User: The target is a KTSC domain-containing protein, possibly just one domain of it, and the binder is a nanobody. Where do they meet?
Target sequence: MQRKYVASTNVRSVGWQAGILEVEFNNGSIYHYHNVSESEYSSVLIGSVGSNIHRLSKYHPYTRVS
Starting nanobody: QVQLVESGGGLVQAGDSLRLSCAASGLTSSIEALGWFRQAPGREREFVASIDLSSGSTYGTDSVKGRFAISRDNAKNTMYLQMNSLKPEDTAVYYCAAGRYDDFGWGFDYWGQGTQVTVSS

This is the structural model for those sequences.
Amino acid sequence: MQRKYVASTNVRSVGWQAGILEVEFNNGSIYHYHNVSESEYSSVLIGSVGSNIHRLSKYHPYTRVS
Amino acid sequence: QVQLVESGGGLVQAGDSLRLSCAASGLTSSIEALGWFRQAPGREREFVASIDLSSGSTYGTDSVKGRFAISRDNAKNTMYLQMNSLKPEDTAVYYCAAGRYDDFGWGFDYWGQGTQVTVSS
């Protein structure tokens, strides 16, 4: 999936496809957050990406890709 | 050592029901959730449902909402996935998983071998 770089202290890039939010952290680790709608992904991009992902993580399980 | 063993998969027809079982052993105190994922050929592993081991709260993905139900028998350390109104698109290998809450959210790090579910039309 394609990712875009973001302005964040701990997140390098984010992407979304088919209900999966992919997050690359600054340490190079990649996480998939599941059951994420396209509208929820759009909301992650507004304001603080890091804070938005932290809030989203309370409601969306993740698996680690790397 | 955490071990997760799935059973109950098989070949069924559209509209049928199946119940999957996950026998969990060696769960450490750091394990806080059990869940089900599935993977169809050529696709990424997809979250299906989970249960919080302390509260008993359940969470399920939208694509199976109303058709699948997760439950747990605390006495046997066994988790179940009741799958009703099965469709061909539910065809996948179903994996039991165990995880915990951390700084990144609910992460699933332990996996079973998987059980095949095939739904024919």
């Amino acid at each position: 999936m394609q990712r875009k770089y973001v302005a964040s202290t701990n997140v390098r890039s984010v992407g979304w496809q088919a209900g999966i939010l992919e997050v690359e952290f600054n340490n190079g680790s990649i996480y998939h957050y599941h059951n994420v709608s396209e509208s929820e992904y759009s909301s992650v991009l507004i304001g603080s990406v890091g804070s938005n992902i932290h809030r989203l993580s309370k409601y969306h399980p993740y698996t680690r890709v790397s | 050592q955490v071990q997760l063993v799935e059973s109950g998969g098989g070949l069924v027809q559209a509209g049928d029901s199946l119940r999957l079982s996950c026998a969990a052993s060696g769960l450490t105190s750091s394990i806080e959730a059990l869940g089900w994922f599935r993977q169809a050929p050529g696709r990424e592993r997809e979250f299906v449902a989970s249960i919080d081991l302390s509260s008993g709260s359940t969470y399920g993905t939208d694509s199976v909402k109303g058709r699948f139900a997760i439950s747990r028998d605390n006495a046997k350390n066994t988790m179940y996935l009741q799958m009703n109104s099965l469709k061909p698109e539910d065809t996948a290998v179903y994996y039991c998983a165990a995880g915990r809450y951390d700084d990144f959210g609910w992460g699933f790090d332990y996996w079973g071998q998987g059980t095949q579910v095939t739904v024919s039309s």

Reply: The site spans target strands bearing Tyr31, His34, Tyr62 and Thr63, a helix bearing Ser57 and Lys58, and loop residues Asn35 and Pro61. In the binder's CDR3 loop, Trp106 and Phe108 form backbone hydrogen bonds with target Tyr62, while framework aromatics rest against target His34, Pro61 and Thr63. Numbering runs sequentially along each chain, without an antibody scheme. All structures and binding effects here come from computation rather than experiment.

User: What happens on changing binder tyrosine 59 to valine, tyrosine 101 to phenylalanine and glycine 107 to aspartate?

Reply: This variant is far inferior by the score. Originally, binder Tyr59 in CDR2 has no consistent contact, while Tyr101 and Gly107 in CDR3 graze target Lys58 and Tyr62, respectively. Afterward, no reliable binding arrangement emerges, and the three mutations cannot be judged separately.

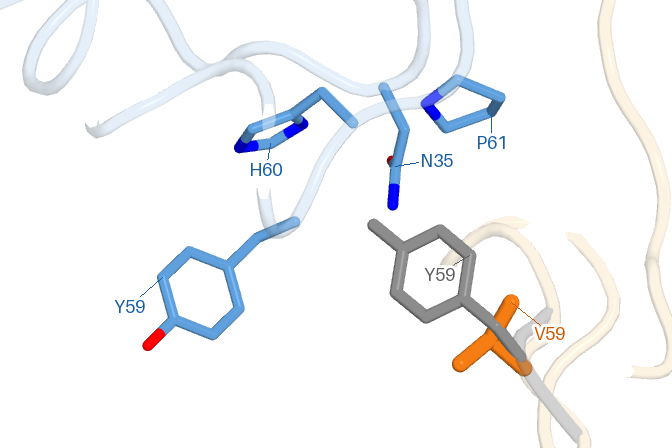
Binder tyrosine 59 to valine is shown near target Asn35 and Pro61, with the old side chain gray, the new one orange and target residues blue. These views use one predicted model apiece and draw its polar contacts as dashes; the discussion ignores those that don't recur across predictions.

User: How about aspartate 103 to glutamate, phenylalanine 104 to valine and phenylalanine 108 to arginine, all in CDR3?

Reply: Together they are predicted to destabilize the complex severely. Binder Asp103 only skims target His54, but Phe104 nestles against target Phe25, Tyr31 and Tyr62, and Phe108 lies on target Pro61. Losing two rings may strip away too much nonpolar contact, though the variant's placement is too uncertain to tell.

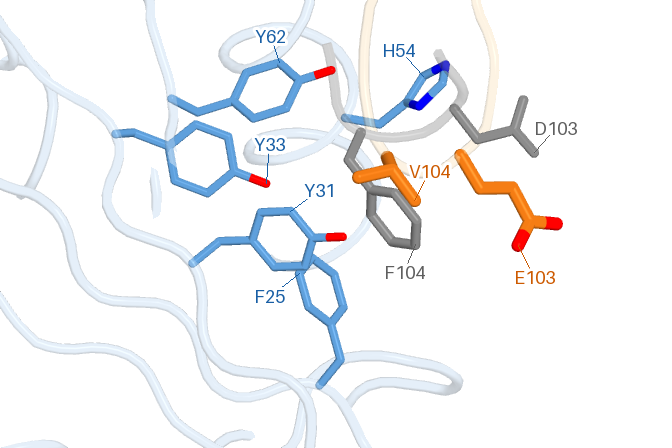
Binder phenylalanine 104 to valine and aspartate 103 to glutamate appear with target Phe25, Tyr31, His54 and Tyr62.

User: And glycine 107 to valine alone?

Reply: It is predicted to be very harmful. The light touch on target Tyr62 gives way to no dependable fit. Gly107 sits between the two binder residues that pair with Tyr62's backbone, so a branched side chain might distort that stretch.

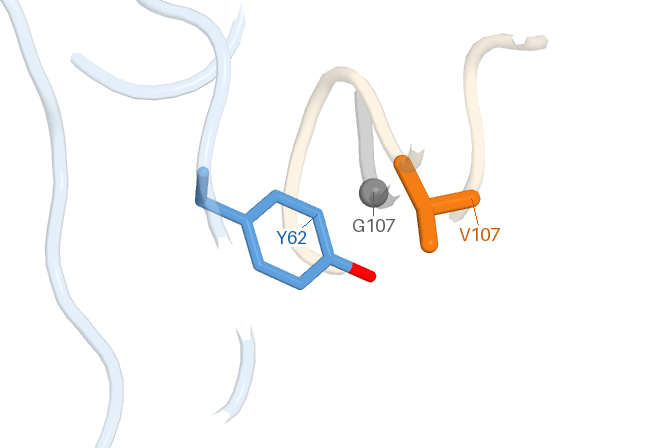
Binder glycine 107 to valine is shown beside target Tyr62.

User: What about glycine 105 to alanine with glycine 107 to aspartate?

Reply: The pair is predicted to diminish binding sharply. Both glycines brush target Tyr62, and Gly105 also brushes target Ser57. Glycine allows backbone angles that other residues resist, which could explain why the variant finds no convincing position.

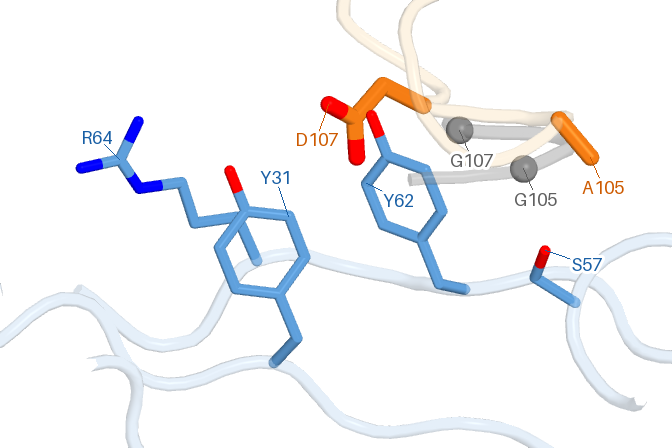
Binder glycine 105 to alanine and glycine 107 to aspartate appear with target Ser57, Tyr62 and Arg64.

User: How does glycine 107 to methionine fare?

Reply: By the score, it is greatly inferior. Methionine is flexible and could in principle lie along target Tyr62, yet no trustworthy complex results. Branching therefore cannot be the whole problem at this position.

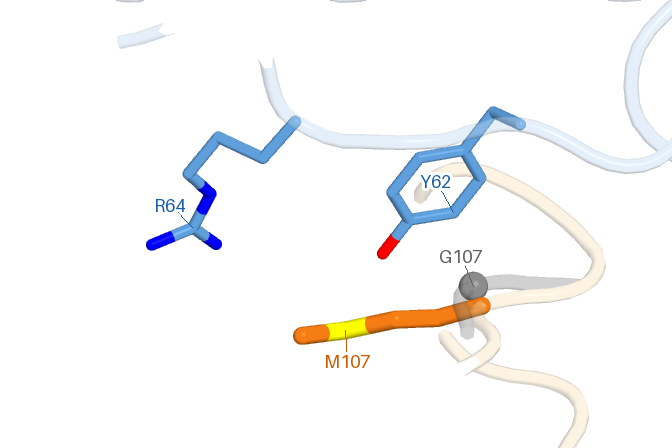
Binder glycine 107 to methionine is drawn with target Tyr62 and Arg64.

User: What does phenylalanine 104 to leucine do?

Reply: It is predicted to boost binding, giving a new best design so far. Leu104 loses target Phe25 but keeps the packing against target Tyr31 and Tyr62 and the backbone hydrogen bond to target Tyr33. Elsewhere, binder Glu44 meets target His32, and binder Phe47 and Asp62 gain backbone hydrogen bonds to target His34 and Asn35, respectively. The smaller side chain may let the framework settle closer.

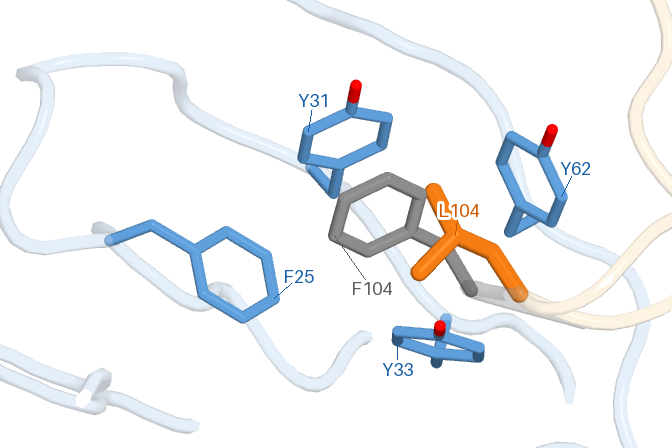
Binder phenylalanine 104 to leucine is shown among target Phe25, Tyr31, Tyr33 and Tyr62.

User: Keeping Leu104, what about glycine 105 to aspartate and phenylalanine 108 to leucine?

Reply: This variant is predicted to destabilize the complex greatly. Its docking is unresolved, leaving Leu104 alone as the best design so far. Aspartate brings charge near target Ser57 and Tyr62, while leucine removes the flat ring on target Pro61. Either could be responsible.

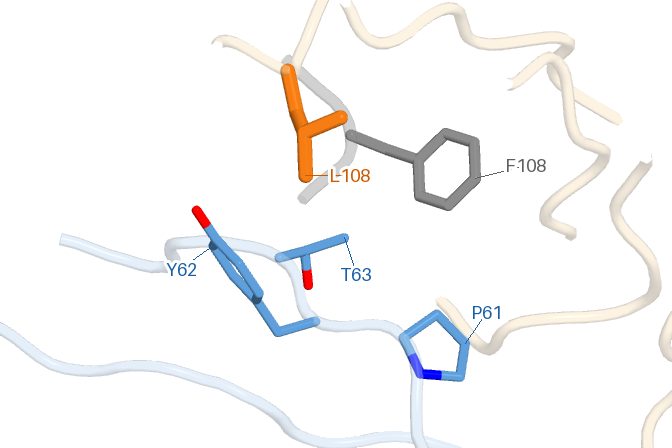
Binder phenylalanine 108 to leucine appears with target Pro61, Tyr62 and Thr63.

User: And glycine 107 to leucine?

Reply: The mutation is predicted to be strongly harmful. Where glycine lightly meets target Tyr62, leucine yields no credible arrangement. As with valine and methionine, the loop in its present form seems unable to accommodate the bulk.

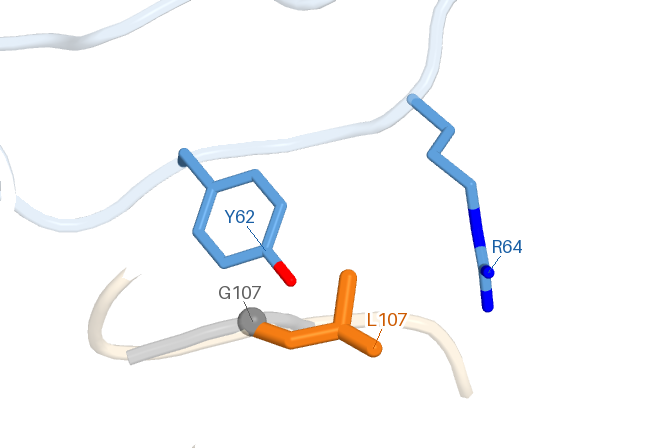
Binder glycine 107 to leucine is shown near target Tyr62 and Arg64.

User: Suppose tyrosine 101 goes to aspartate, leucine 104 to glutamine and glycine 105 to arginine?

Reply: That combination is far inferior by the score. It removes a ring near target Lys58, puts a polar group where leucine meets target Tyr31 and Tyr62, and adds a long, charged side chain near target Ser57. The resulting placement is unreliable, and no one mutation can be blamed.

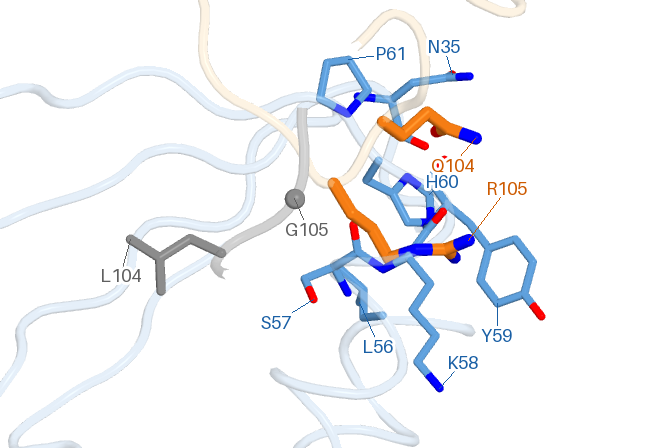
Binder leucine 104 to glutamine and glycine 105 to arginine appear with target Ser57, Lys58, Tyr59 and Pro61.

User: What about tyrosine 101 to glutamate with aspartate 103 to asparagine?

Reply: They are predicted to diminish binding substantially. The original residues make only glancing contact with target Lys58 and His54, respectively, which does little to explain why the variant has no well-defined fit.

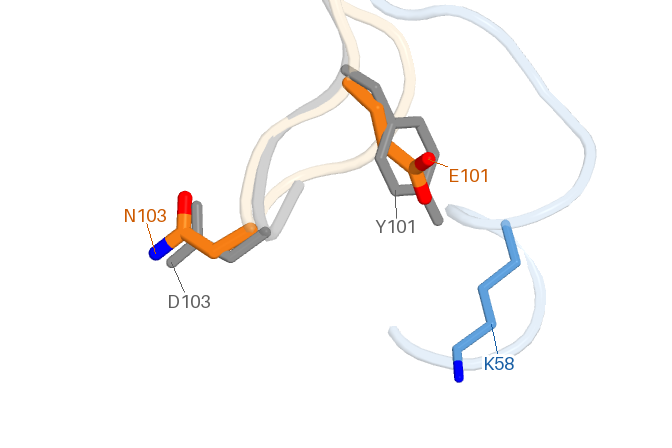
Binder tyrosine 101 to glutamate and aspartate 103 to asparagine are drawn with target Lys58.

User: And tyrosine 101 to glutamate by itself?

Reply: It too is predicted to be very harmful, so the preceding loss need not involve Asn103. Glutamate might seem a natural partner for target Lys58, but no reliable complex appears. The tyrosine may support the loop's shape more than its faint contact suggests.

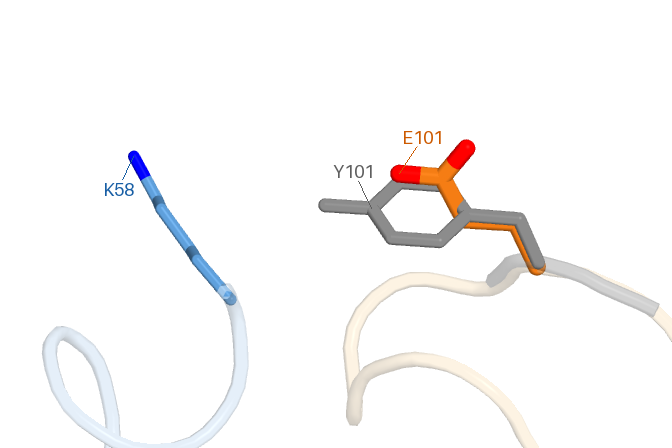
Binder tyrosine 101 to glutamate is shown beside target Lys58.

User: How about alanine 33 to phenylalanine, aspartate 103 to asparagine and glycine 107 to leucine?

Reply: This variant is predicted to stabilize the complex and becomes the best design so far. Leu107 now packs against target Tyr62, and Asn103 grazes target Ser57 as well as His54. Binder Trp106 gains contact with target Lys58 and Tyr59, including a hydrogen bond to the Lys58 backbone, while the backbone bonds from binder Phe47 and Asp62 disappear.

Binder position 33, in CDR1, has no consistent target contact before or after. Since Leu107 alone is heavily penalized, Phe33, Asn103 or both may reshape the loop to admit it.

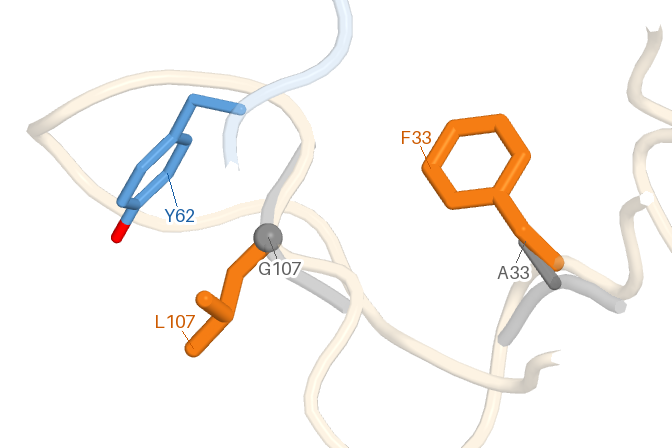
Binder glycine 107 to leucine and alanine 33 to phenylalanine appear with target Tyr62.

User: Carrying those three forward, what about leucine 104 to isoleucine and phenylalanine 108 to glutamine?

Reply: The pair is predicted to destabilize the complex markedly, leaving its geometry uncertain. Isoleucine branches closer to the backbone than leucine and may sit poorly against target Tyr31 and Tyr62. Glutamine also offers no ring to target Pro61.

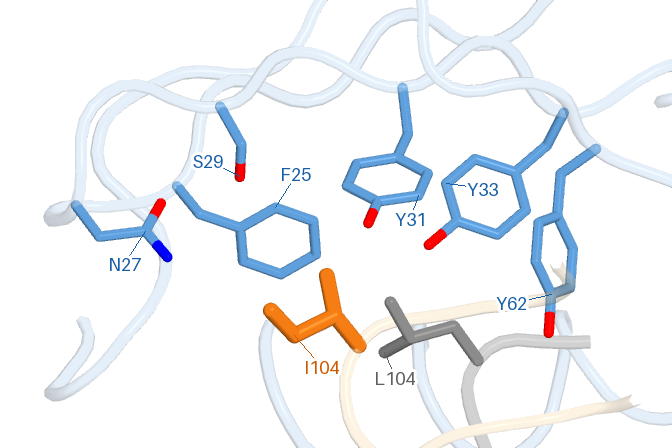
Binder leucine 104 to isoleucine is shown among target Phe25, Tyr31, Tyr33 and Tyr62.

User: And leucine 104 to tyrosine with phenylalanine 108 to tyrosine?

Reply: The score rates this variant far inferior, and no firm docking emerges. Position 104 grows bulkier beside target Tyr31 and Tyr62, while 108 keeps its ring but adds a hydroxyl near target Pro61. Crowding at either spot is plausible.

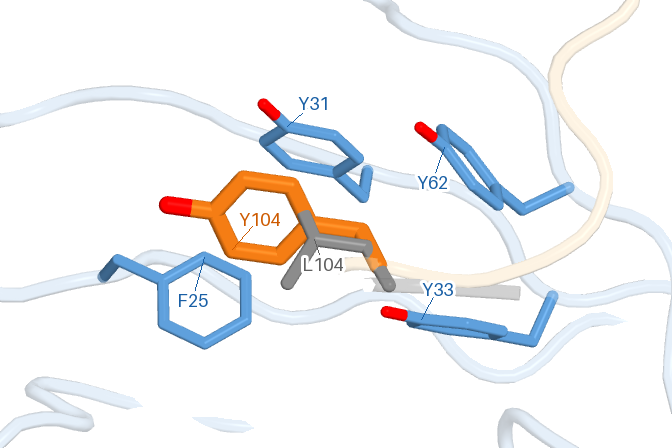
Binder leucine 104 to tyrosine appears with target Phe25, Tyr31, Tyr33 and Tyr62.

User: What about leucine 104 to phenylalanine and phenylalanine 108 to leucine?

Reply: The swap is predicted to diminish binding drastically, with no dependable arrangement. The starting design accommodates Phe104 against target Tyr31 and Tyr62, so suspicion falls on losing the ring over target Pro61. However, Phe104 might also suit the altered loop less well.

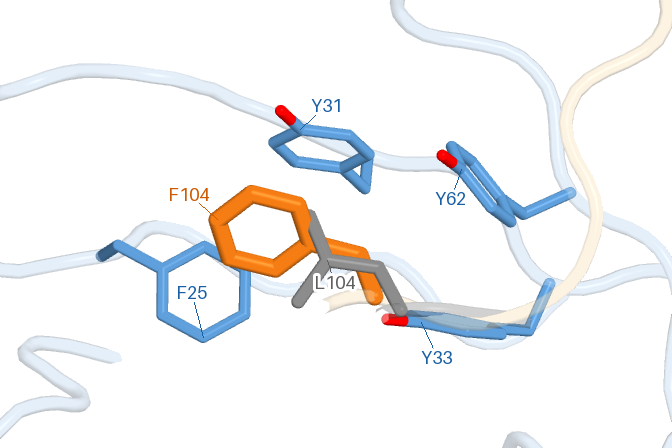
Binder leucine 104 to phenylalanine is drawn with target Phe25, Tyr31, Tyr33 and Tyr62.

User: How do glutamate 32 to lysine and leucine 104 to glutamine fare?

Reply: They are predicted to be helpful, and both are kept. Gln104 gives up leucine's packing and its bond to target Tyr33, making a backbone hydrogen bond to target Tyr62 instead. Binder Tyr101 now packs on target Lys58 and hydrogen bonds to its backbone. Binder Asp102 loses target Tyr62, Trp106 loses its bond to Lys58, and binder Glu44 comes near the like-charged target Glu22.

Binder position 32, in CDR1, makes no consistent target contact with either residue. The loop appears to shift toward the helix, but neither mutation can take sole credit.

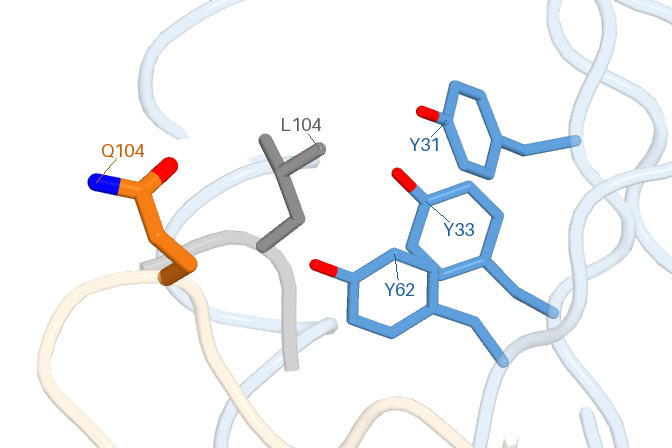
Binder leucine 104 to glutamine is shown near target Tyr31, Tyr33 and Tyr62.

User: Which design is best overall?

Reply: That last variant, which carries Lys32, Phe33, Asn103, Gln104 and Leu107. It is far superior to the start by the score, and its interface is predicted with confidence.
Final sequence: QVQLVESGGGLVQAGDSLRLSCAASGLTSSIKFLGWFRQAPGREREFVASIDLSSGSTYGTDSVKGRFAISRDNAKNTMYLQMNSLKPEDTAVYYCAAGRYDNQGWLFDYWGQGTQVTVSS

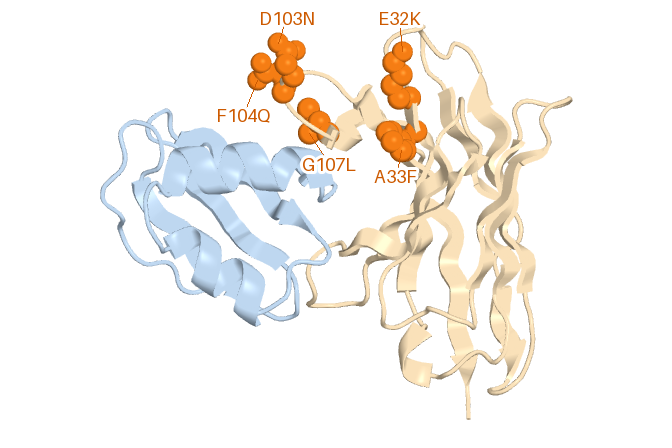
The final complex shows the target in pale blue, the binder in pale orange and side chains that differ from the start as orange spheres.

User: What does this target want from a binder?

Reply: The predictions favor a CDR3 that pairs with target Tyr62 through the backbone of binder Trp106 and Phe108, with both rings against target Pro61. They also favor Tyr101 at target Lys58, aromatic Phe37, Phe47 and Trp111 across target His34, Pro61 and Thr63, and hydrogen bonds from binder Tyr59 and Thr61 to target Asn35.

At binder position 104, leucine is preferred to the original phenylalanine, and glutamine is favored in the design carrying Lys32. At 107, leucine covers target Tyr62 and Thr63, but is favored only in designs with Phe33 and Asn103.

The predictions argue against enlarging Gly107 on its own or putting an acidic residue at 101. They also suggest keeping Gly105 and Phe108, since every variant replacing either is far inferior by the score, although neither is ever changed alone.